The target was a STAS/SEC14 domain-containing protein from Sphingomonadaceae, or possibly one domain of it: MLTIDVADDGLVELVVDGAISREDYDRVVATLEAQFATHRKVNVVEIVRAFGGIAPALWWQEVKWSFGHLDRFGRCAMVTDSGWIGPVARTLGAMLPIELRTFGTNELAAARAWARGSD

The starting binder was an antibody Fv, numbered here sequentially along each chain: VH: QVQLVQSGAEVKKPGASVKVSCKASGYTFTDSAINWVRQATGQGLEWMGWMLVGIGNTGYAQKFQGRVTMTRNTSISTAYMELSSLRSEDTAVYYCARTYGEEYETVNYGMDVWGQGTTVTVSS VL: QSVLTQPPSVSAAPGQKVTISCSGSSSIMEGNYLYWYQQLPGTAPKLLIYSNDKRQSGIPDRFSGSKSGTSATLGITGLQTGDEADYYCGTFDYSDGITTVFGGGTKLTVL

In silico complex, binder last:
């Protein structure tokens, strides 16, 4: 299950709690493309409460789509207490031309503030 | 101190395989990717691929797809690169190099720590 | 043939300034971070400059980097005989997954 929220200033907030379906992926892409139409760079907060997996073909489709839009992302905050999702996100982020930080779930307010541009 | 220590020199015949090891120390191995880069005598650096240590996923340069396999053993903080169907053109020094994901901020260091290199000679 | 183009060699006297260029297509250069590596004779490469213009820890400030458009430059002032090395630019390429490309390298001779 995936929940999407878009703030008035264009911050996109994703909540992952379970498996990611094709319908979830399509909703995320449609939301981000709509924000790209009005924002040169889009800031994102992704909150992972429980990750239930994603079909391999859908994963590859998301990767290809994301790599075609790297210049359209601003700050990306990953909020998770997972012992493996954080390290994976940080390592991938170190290889991408994006600003990515990881936060614990008790740091959600800090994650939102950072994604909006505070230090 | 952060370091990568590689296995010793290898001499191989054409058609054989070689497996080079790269032992990491001084940092959290699973918070990194390990790159493999080779250099023939008098030539430039050639990137072969990378492995994301935390989950074992790999990305190979197209030139090596089908001949290279990158693996790791996280319990001993060691990465491996195996190159099969060796040819004389594979004679080179093989380096491992890390890309590290800092815990509290993303810094795009590239390949910030390199192993000492492993010479592989392929001759008949 | 390298995706990133560097001059094959440069030279200058001790104490002088030298620059080393690195260029490529807009698809590889624009929006991507550019890195510089030093390889002293008989040694592994060492990171000098990351993210276009930031010095790695322990690198003296006489080394500098810049990037504009499709071109990047490594600058070395106060040249020393110990700076005699090969210098490589590198970047990540996102066109088919994440890959790394290197320039062909520049041999710096200190005369």

The site centred on the target's helical stretch from Val88 to Met95 and the following loop at Leu96 and Pro97. The heavy chain met the helix, with its Asp31 forming a salt bridge to target Arg90, while the light chain covered a nonpolar patch of Phe67, Leu70, Met95, Leu96 and Pro97. All structures and all verdicts on binding came from prediction, not measurement. Each variant was compared with the template, the best design up to that point.

The first variant combined light-chain F92Y and G97M. Phe92 had rested against target Met95, and Gly97 had grazed target Phe67. The modelled interface improved, and both changes entered the template. The new residues kept those same contacts, while heavy-chain Thr99 loosened from Met95, so the contacts did not explain the gain.

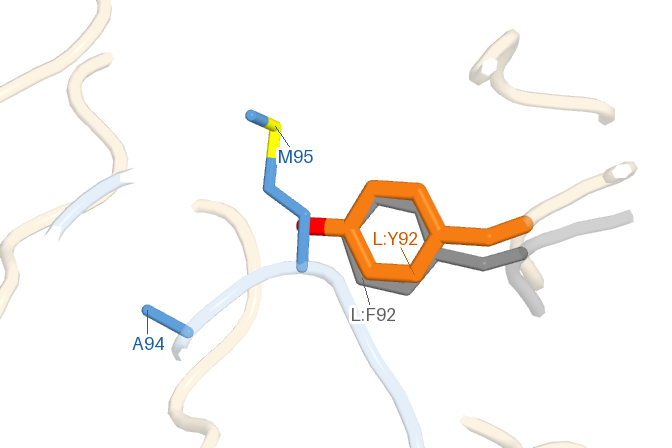
Light-chain F92Y beside target Ala94 and Met95, with the old side chain gray, the new one orange and the target blue. Here and below, any dashes link polar atoms that lie close in one sampled model; the description keeps to bonds found in a majority of the models.

Heavy-chain S32Y and Y104N altered residues that had brushed target Thr91 and Arg101, respectively. The pair was predicted to be severely damaging, and the antibody could not be placed reliably. Tyrosine may have been too large for the serine's space, though neither change was tested alone.

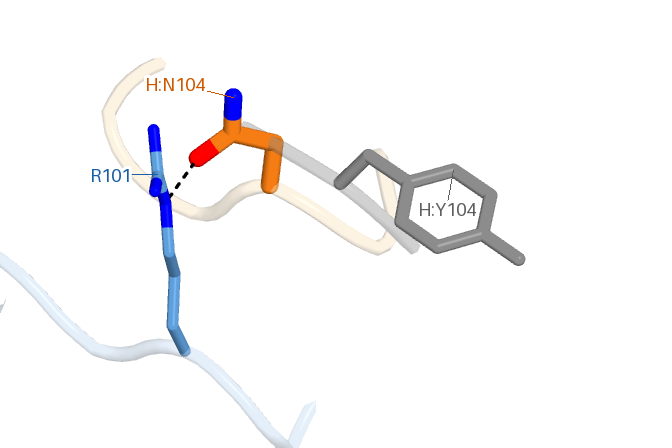
Heavy-chain Y104N with target Arg101.

Heavy-chain T99Y was paired with N108E. Thr99 had lightly touched target Thr91, Ala94 and Met95, and Asn108 had hydrogen-bonded to the backbone of target Gly93 and Leu96. The modelled interface deteriorated sharply, leaving no dependable binding geometry. Glutamate cannot donate hydrogen bonds as an amide does, and tyrosine may also have crowded the helix.

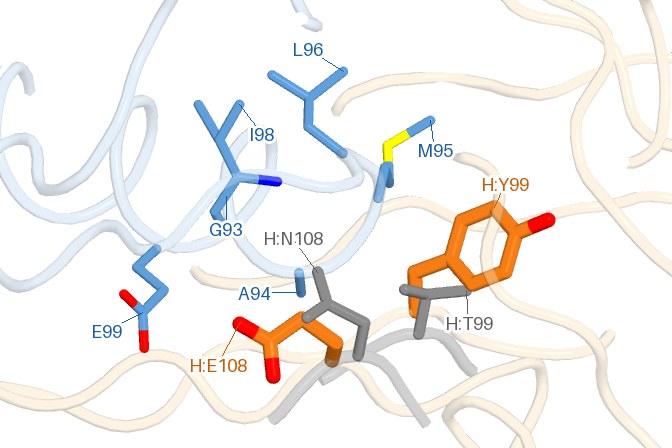
Heavy-chain N108E and T99Y with target Gly93 to Leu96, Ile98 and Glu99.

Heavy-chain G101A and light-chain G31A each added a methyl group. The first glycine had skimmed target Arg90, Thr91 and Ala94, the second Pro97. These changes were expected to hurt. Ala101 settled against Arg90 and Ala31 stayed marginal, but heavy-chain Thr106 lost its packing on target Glu99, perhaps because the less flexible loop shifted.

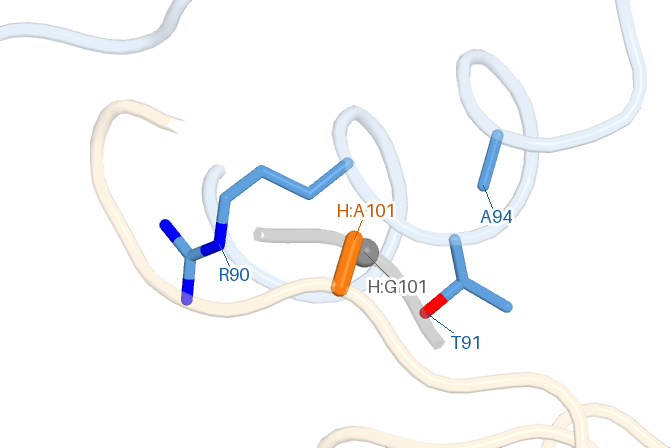
Heavy-chain G101A near target Arg90, Thr91 and Ala94.

Heavy-chain T106S and V107I changed two neighbours in CDR-H3. Thr106 had lain against target Glu99 and hydrogen-bonded to the Leu100 backbone, while Val107 had just reached target Ala94. Though conservative, the pair was predicted to be highly damaging. No trustworthy complex emerged to show why.

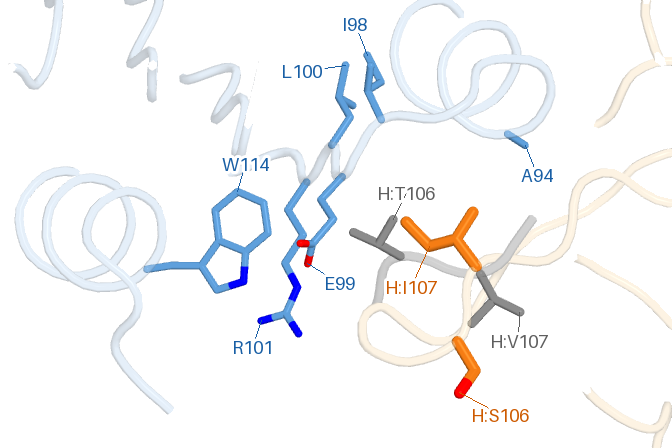
Heavy-chain T106S and V107I, overlaid on the template's pose, with target Ala94, Ile98 to Arg101 and Trp114.

Heavy-chain L52E and light-chain Y33K introduced charges where the leucine had covered target Thr91 and Leu92 and the tyrosine had leaned on Pro97. The modelled interface deteriorated. Glu52 met target Val88 and Thr91 but left Leu92, and Lys33 found no lasting partner. The lost nonpolar contact probably outweighed new packing of heavy-chain Asn108 on target Ala94.

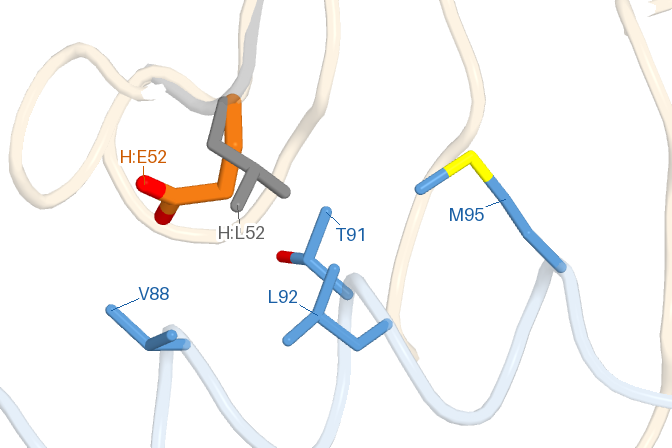
Heavy-chain L52E among target Val88, Thr91, Leu92 and Met95.

Heavy-chain Y104L and T106R replaced the tyrosine bordering target Arg101 and the threonine engaging Glu99 and Leu100. This variant was expected to hurt greatly, and its placement was uncertain. A long, positive side chain may have fitted poorly against a strand that already carried Arg101.

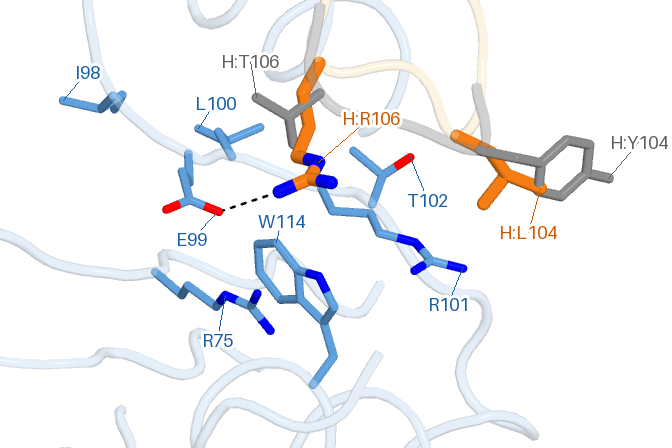
Heavy-chain T106R and Y104L with target Arg75, Ile98 to Thr102 and Trp114.

Heavy-chain T106W altered the same strand contact, while light-chain Y33V removed the ring lying on target Pro97. Severe damage was predicted, with no settled arrangement of the partners. Excess bulk at the strand, lost cover for the proline, or both could have been responsible.

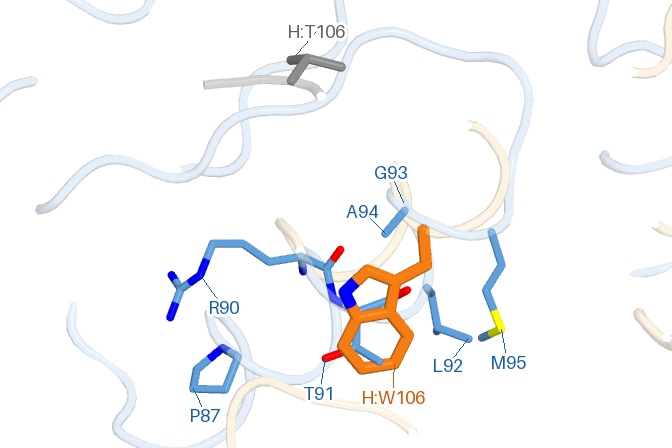
Heavy-chain T106W, overlaid on the template's pose, with target Pro87 and Arg90 to Met95.

Heavy-chain G54A and light-chain N32G changed residues that had made no consistent contact with the target. The pair was predicted to be advantageous and joined the template. Ala54 now brushed target Trp84, Pro87 and Val88, Gly32 grazed target Pro97, and heavy-chain Asn108 gained packing on Ala94. The methyl group may have extended the nonpolar surface, while glycine may have let the light chain approach more closely.

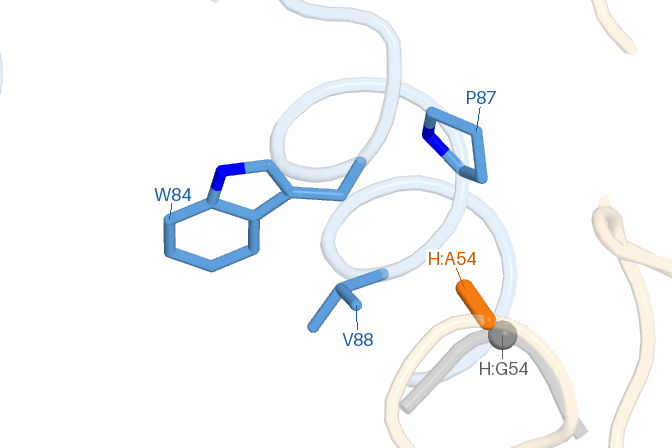
Heavy-chain G54A facing target Trp84, Pro87 and Val88.

Heavy-chain Y104E and light-chain Y92R replaced one tyrosine at the fringe of target Arg101 and another resting on Met95. They were predicted to be tolerated without clear benefit, so the template was retained. Glu104 used its backbone to hydrogen-bond to Arg101, and Arg92 still contacted Met95, presumably through its aliphatic stem. Elsewhere, new packing on target Pro87 and Ala94 seemed to offset a lost hydrogen bond to Gly93 and lost packing on Phe67.

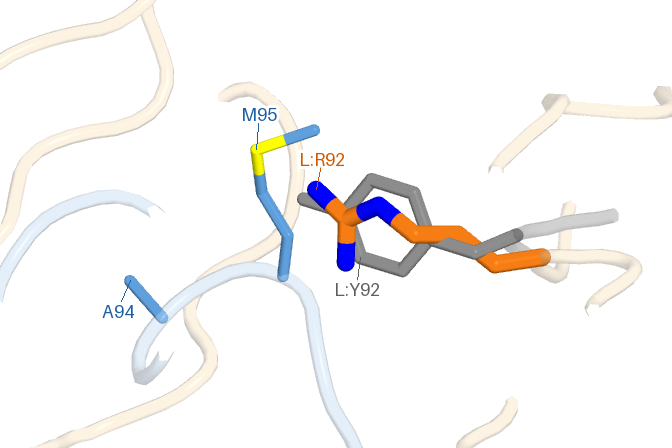
Light-chain Y92R beside target Ala94 and Met95.

Heavy-chain E103G and T106V affected side chains that had lain against target Arg90 and Glu99, respectively. The combination was expected to hurt. Gly103 only skimmed target Arg90 and Thr102. Val106 packed against target Arg90, Gly93, Ala94 and Leu100, and the loop formed backbone hydrogen bonds with Leu100 and Thr102. These additions may not have repaid the loss of a negative charge near Arg90 or of the threonine hydroxyl.

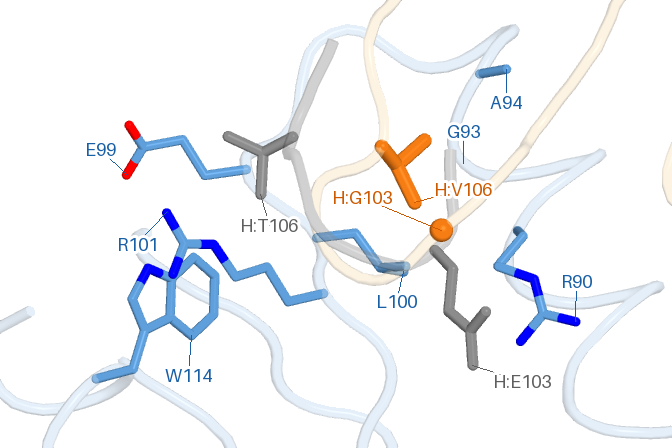
Heavy-chain T106V and E103G with target Arg90, Gly93, Ala94 and Glu99 to Arg101.

Heavy-chain E102W and light-chain G32I enlarged residues in faint contact with target Arg90 and Pro97, respectively. The modelled interface deteriorated badly, and no reliable complex was obtained. Either position may have lacked room, and removing an acid near Arg90 could have added to the cost.

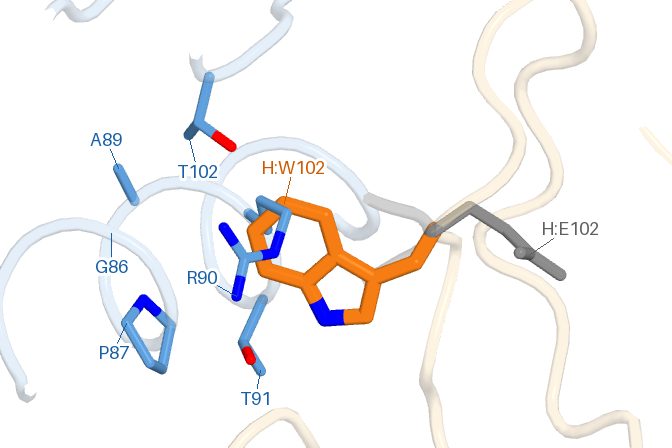
Heavy-chain E102W, overlaid on the template's pose, near target Pro87, Arg90, Thr91 and Thr102.

Heavy-chain E105D accompanied light-chain Y94S. The glutamate had scarcely reached target Arg101, whereas the tyrosine had spanned Phe67, Leu70, Met95, Leu96 and Pro97 and hydrogen-bonded to the Met95 backbone. The variant was predicted to be very damaging and could not be positioned with confidence. Loss of the ring was the likelier cause, since serine could not cover so broad a patch.

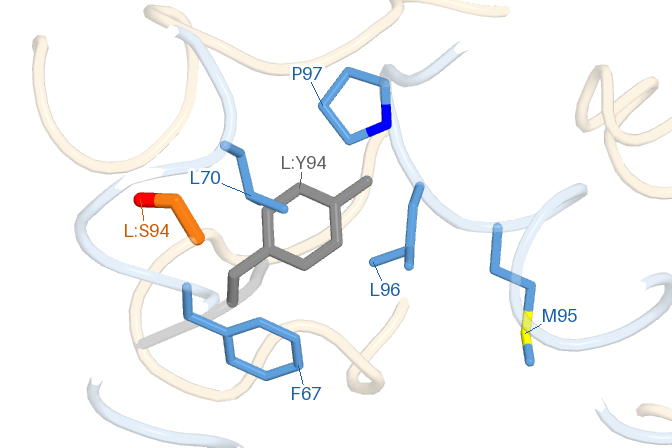
Light-chain Y94S, overlaid on the template's pose, with target Phe67, Leu70 and Met95 to Pro97.

Heavy-chain T106S returned, now with heavy-chain Y109R. In this template Thr106 had packed against target Glu99, and Tyr109 had lacked a stable target contact. The changes were expected to help, and both were kept. Ser106 stayed on Glu99 and hydrogen-bonded to the target's Leu100 backbone. Arg109 grazed target Ala94, whose backbone lost a hydrogen bond from heavy-chain Asn108. Serine's small hydroxyl-bearing side chain may have suited the strand, which would trace its earlier poor showing to V107I or to the different background.

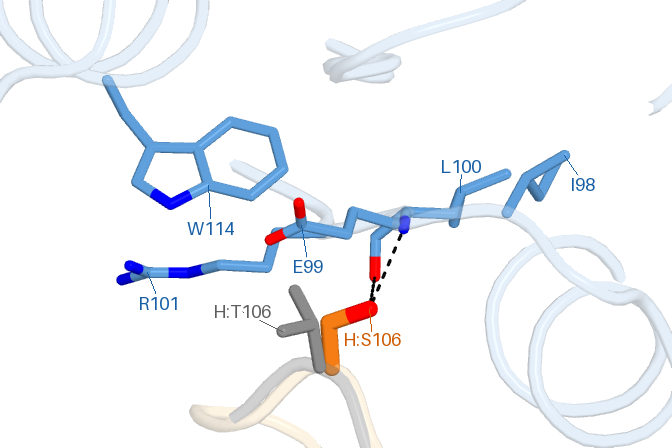
Heavy-chain T106S with target Ile98 to Arg101 and Trp114.

That variant was the best overall, carrying heavy-chain G54A, T106S and Y109R and light-chain N32G, F92Y and G97M. Its modelled interface was far better than the starting one, though predicted with only moderate confidence.

Its sequence was: VH: QVQLVQSGAEVKKPGASVKVSCKASGYTFTDSAINWVRQATGQGLEWMGWMLVAIGNTGYAQKFQGRVTMTRNTSISTAYMELSSLRSEDTAVYYCARTYGEEYESVNRGMDVWGQGTTVTVSS VL: QSVLTQPPSVSAAPGQKVTISCSGSSSIMEGGYLYWYQQLPGTAPKLLIYSNDKRQSGIPDRFSGSKSGTSATLGITGLQTGDEADYYCGTYDYSDMITTVFGGGTKLTVL

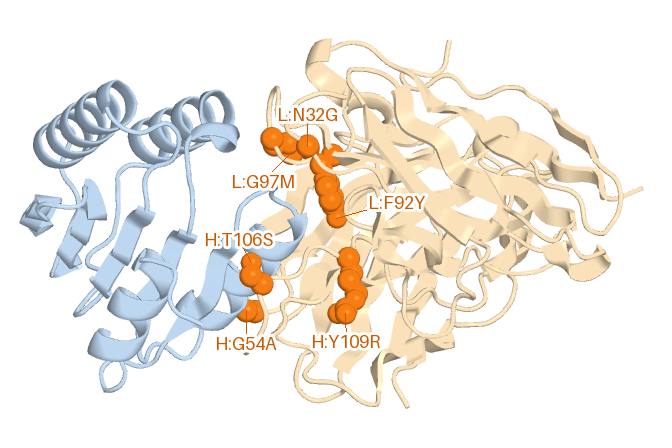
The final complex, with the target pale blue, the binder pale orange and side chains differing from the start as orange spheres.

The predictions favored a binder that covered the target's nonpolar patch from Phe67 and Leu70 across to Met95 and Pro97, using aromatic light-chain Tyr94 and Tyr33, aliphatic Ile98, and a ring or long side chain at position 92. On the heavy chain, they favored hydrophobic Leu52 and Ile55 along the helix, acidic Asp31 and Glu103 near target Arg90, and the Asn108 amide and Ser106 hydroxyl for hydrogen bonds to the target backbone. Small residues suited heavy-chain position 54 and light-chain position 32. The predictions disfavored bulk at heavy-chain positions 32, 99, 102 and 106, charge at heavy-chain 52 and 108, and loss of the rings at light-chain 33 and 94. Because every change came with a partner, each single-position preference remained an inference.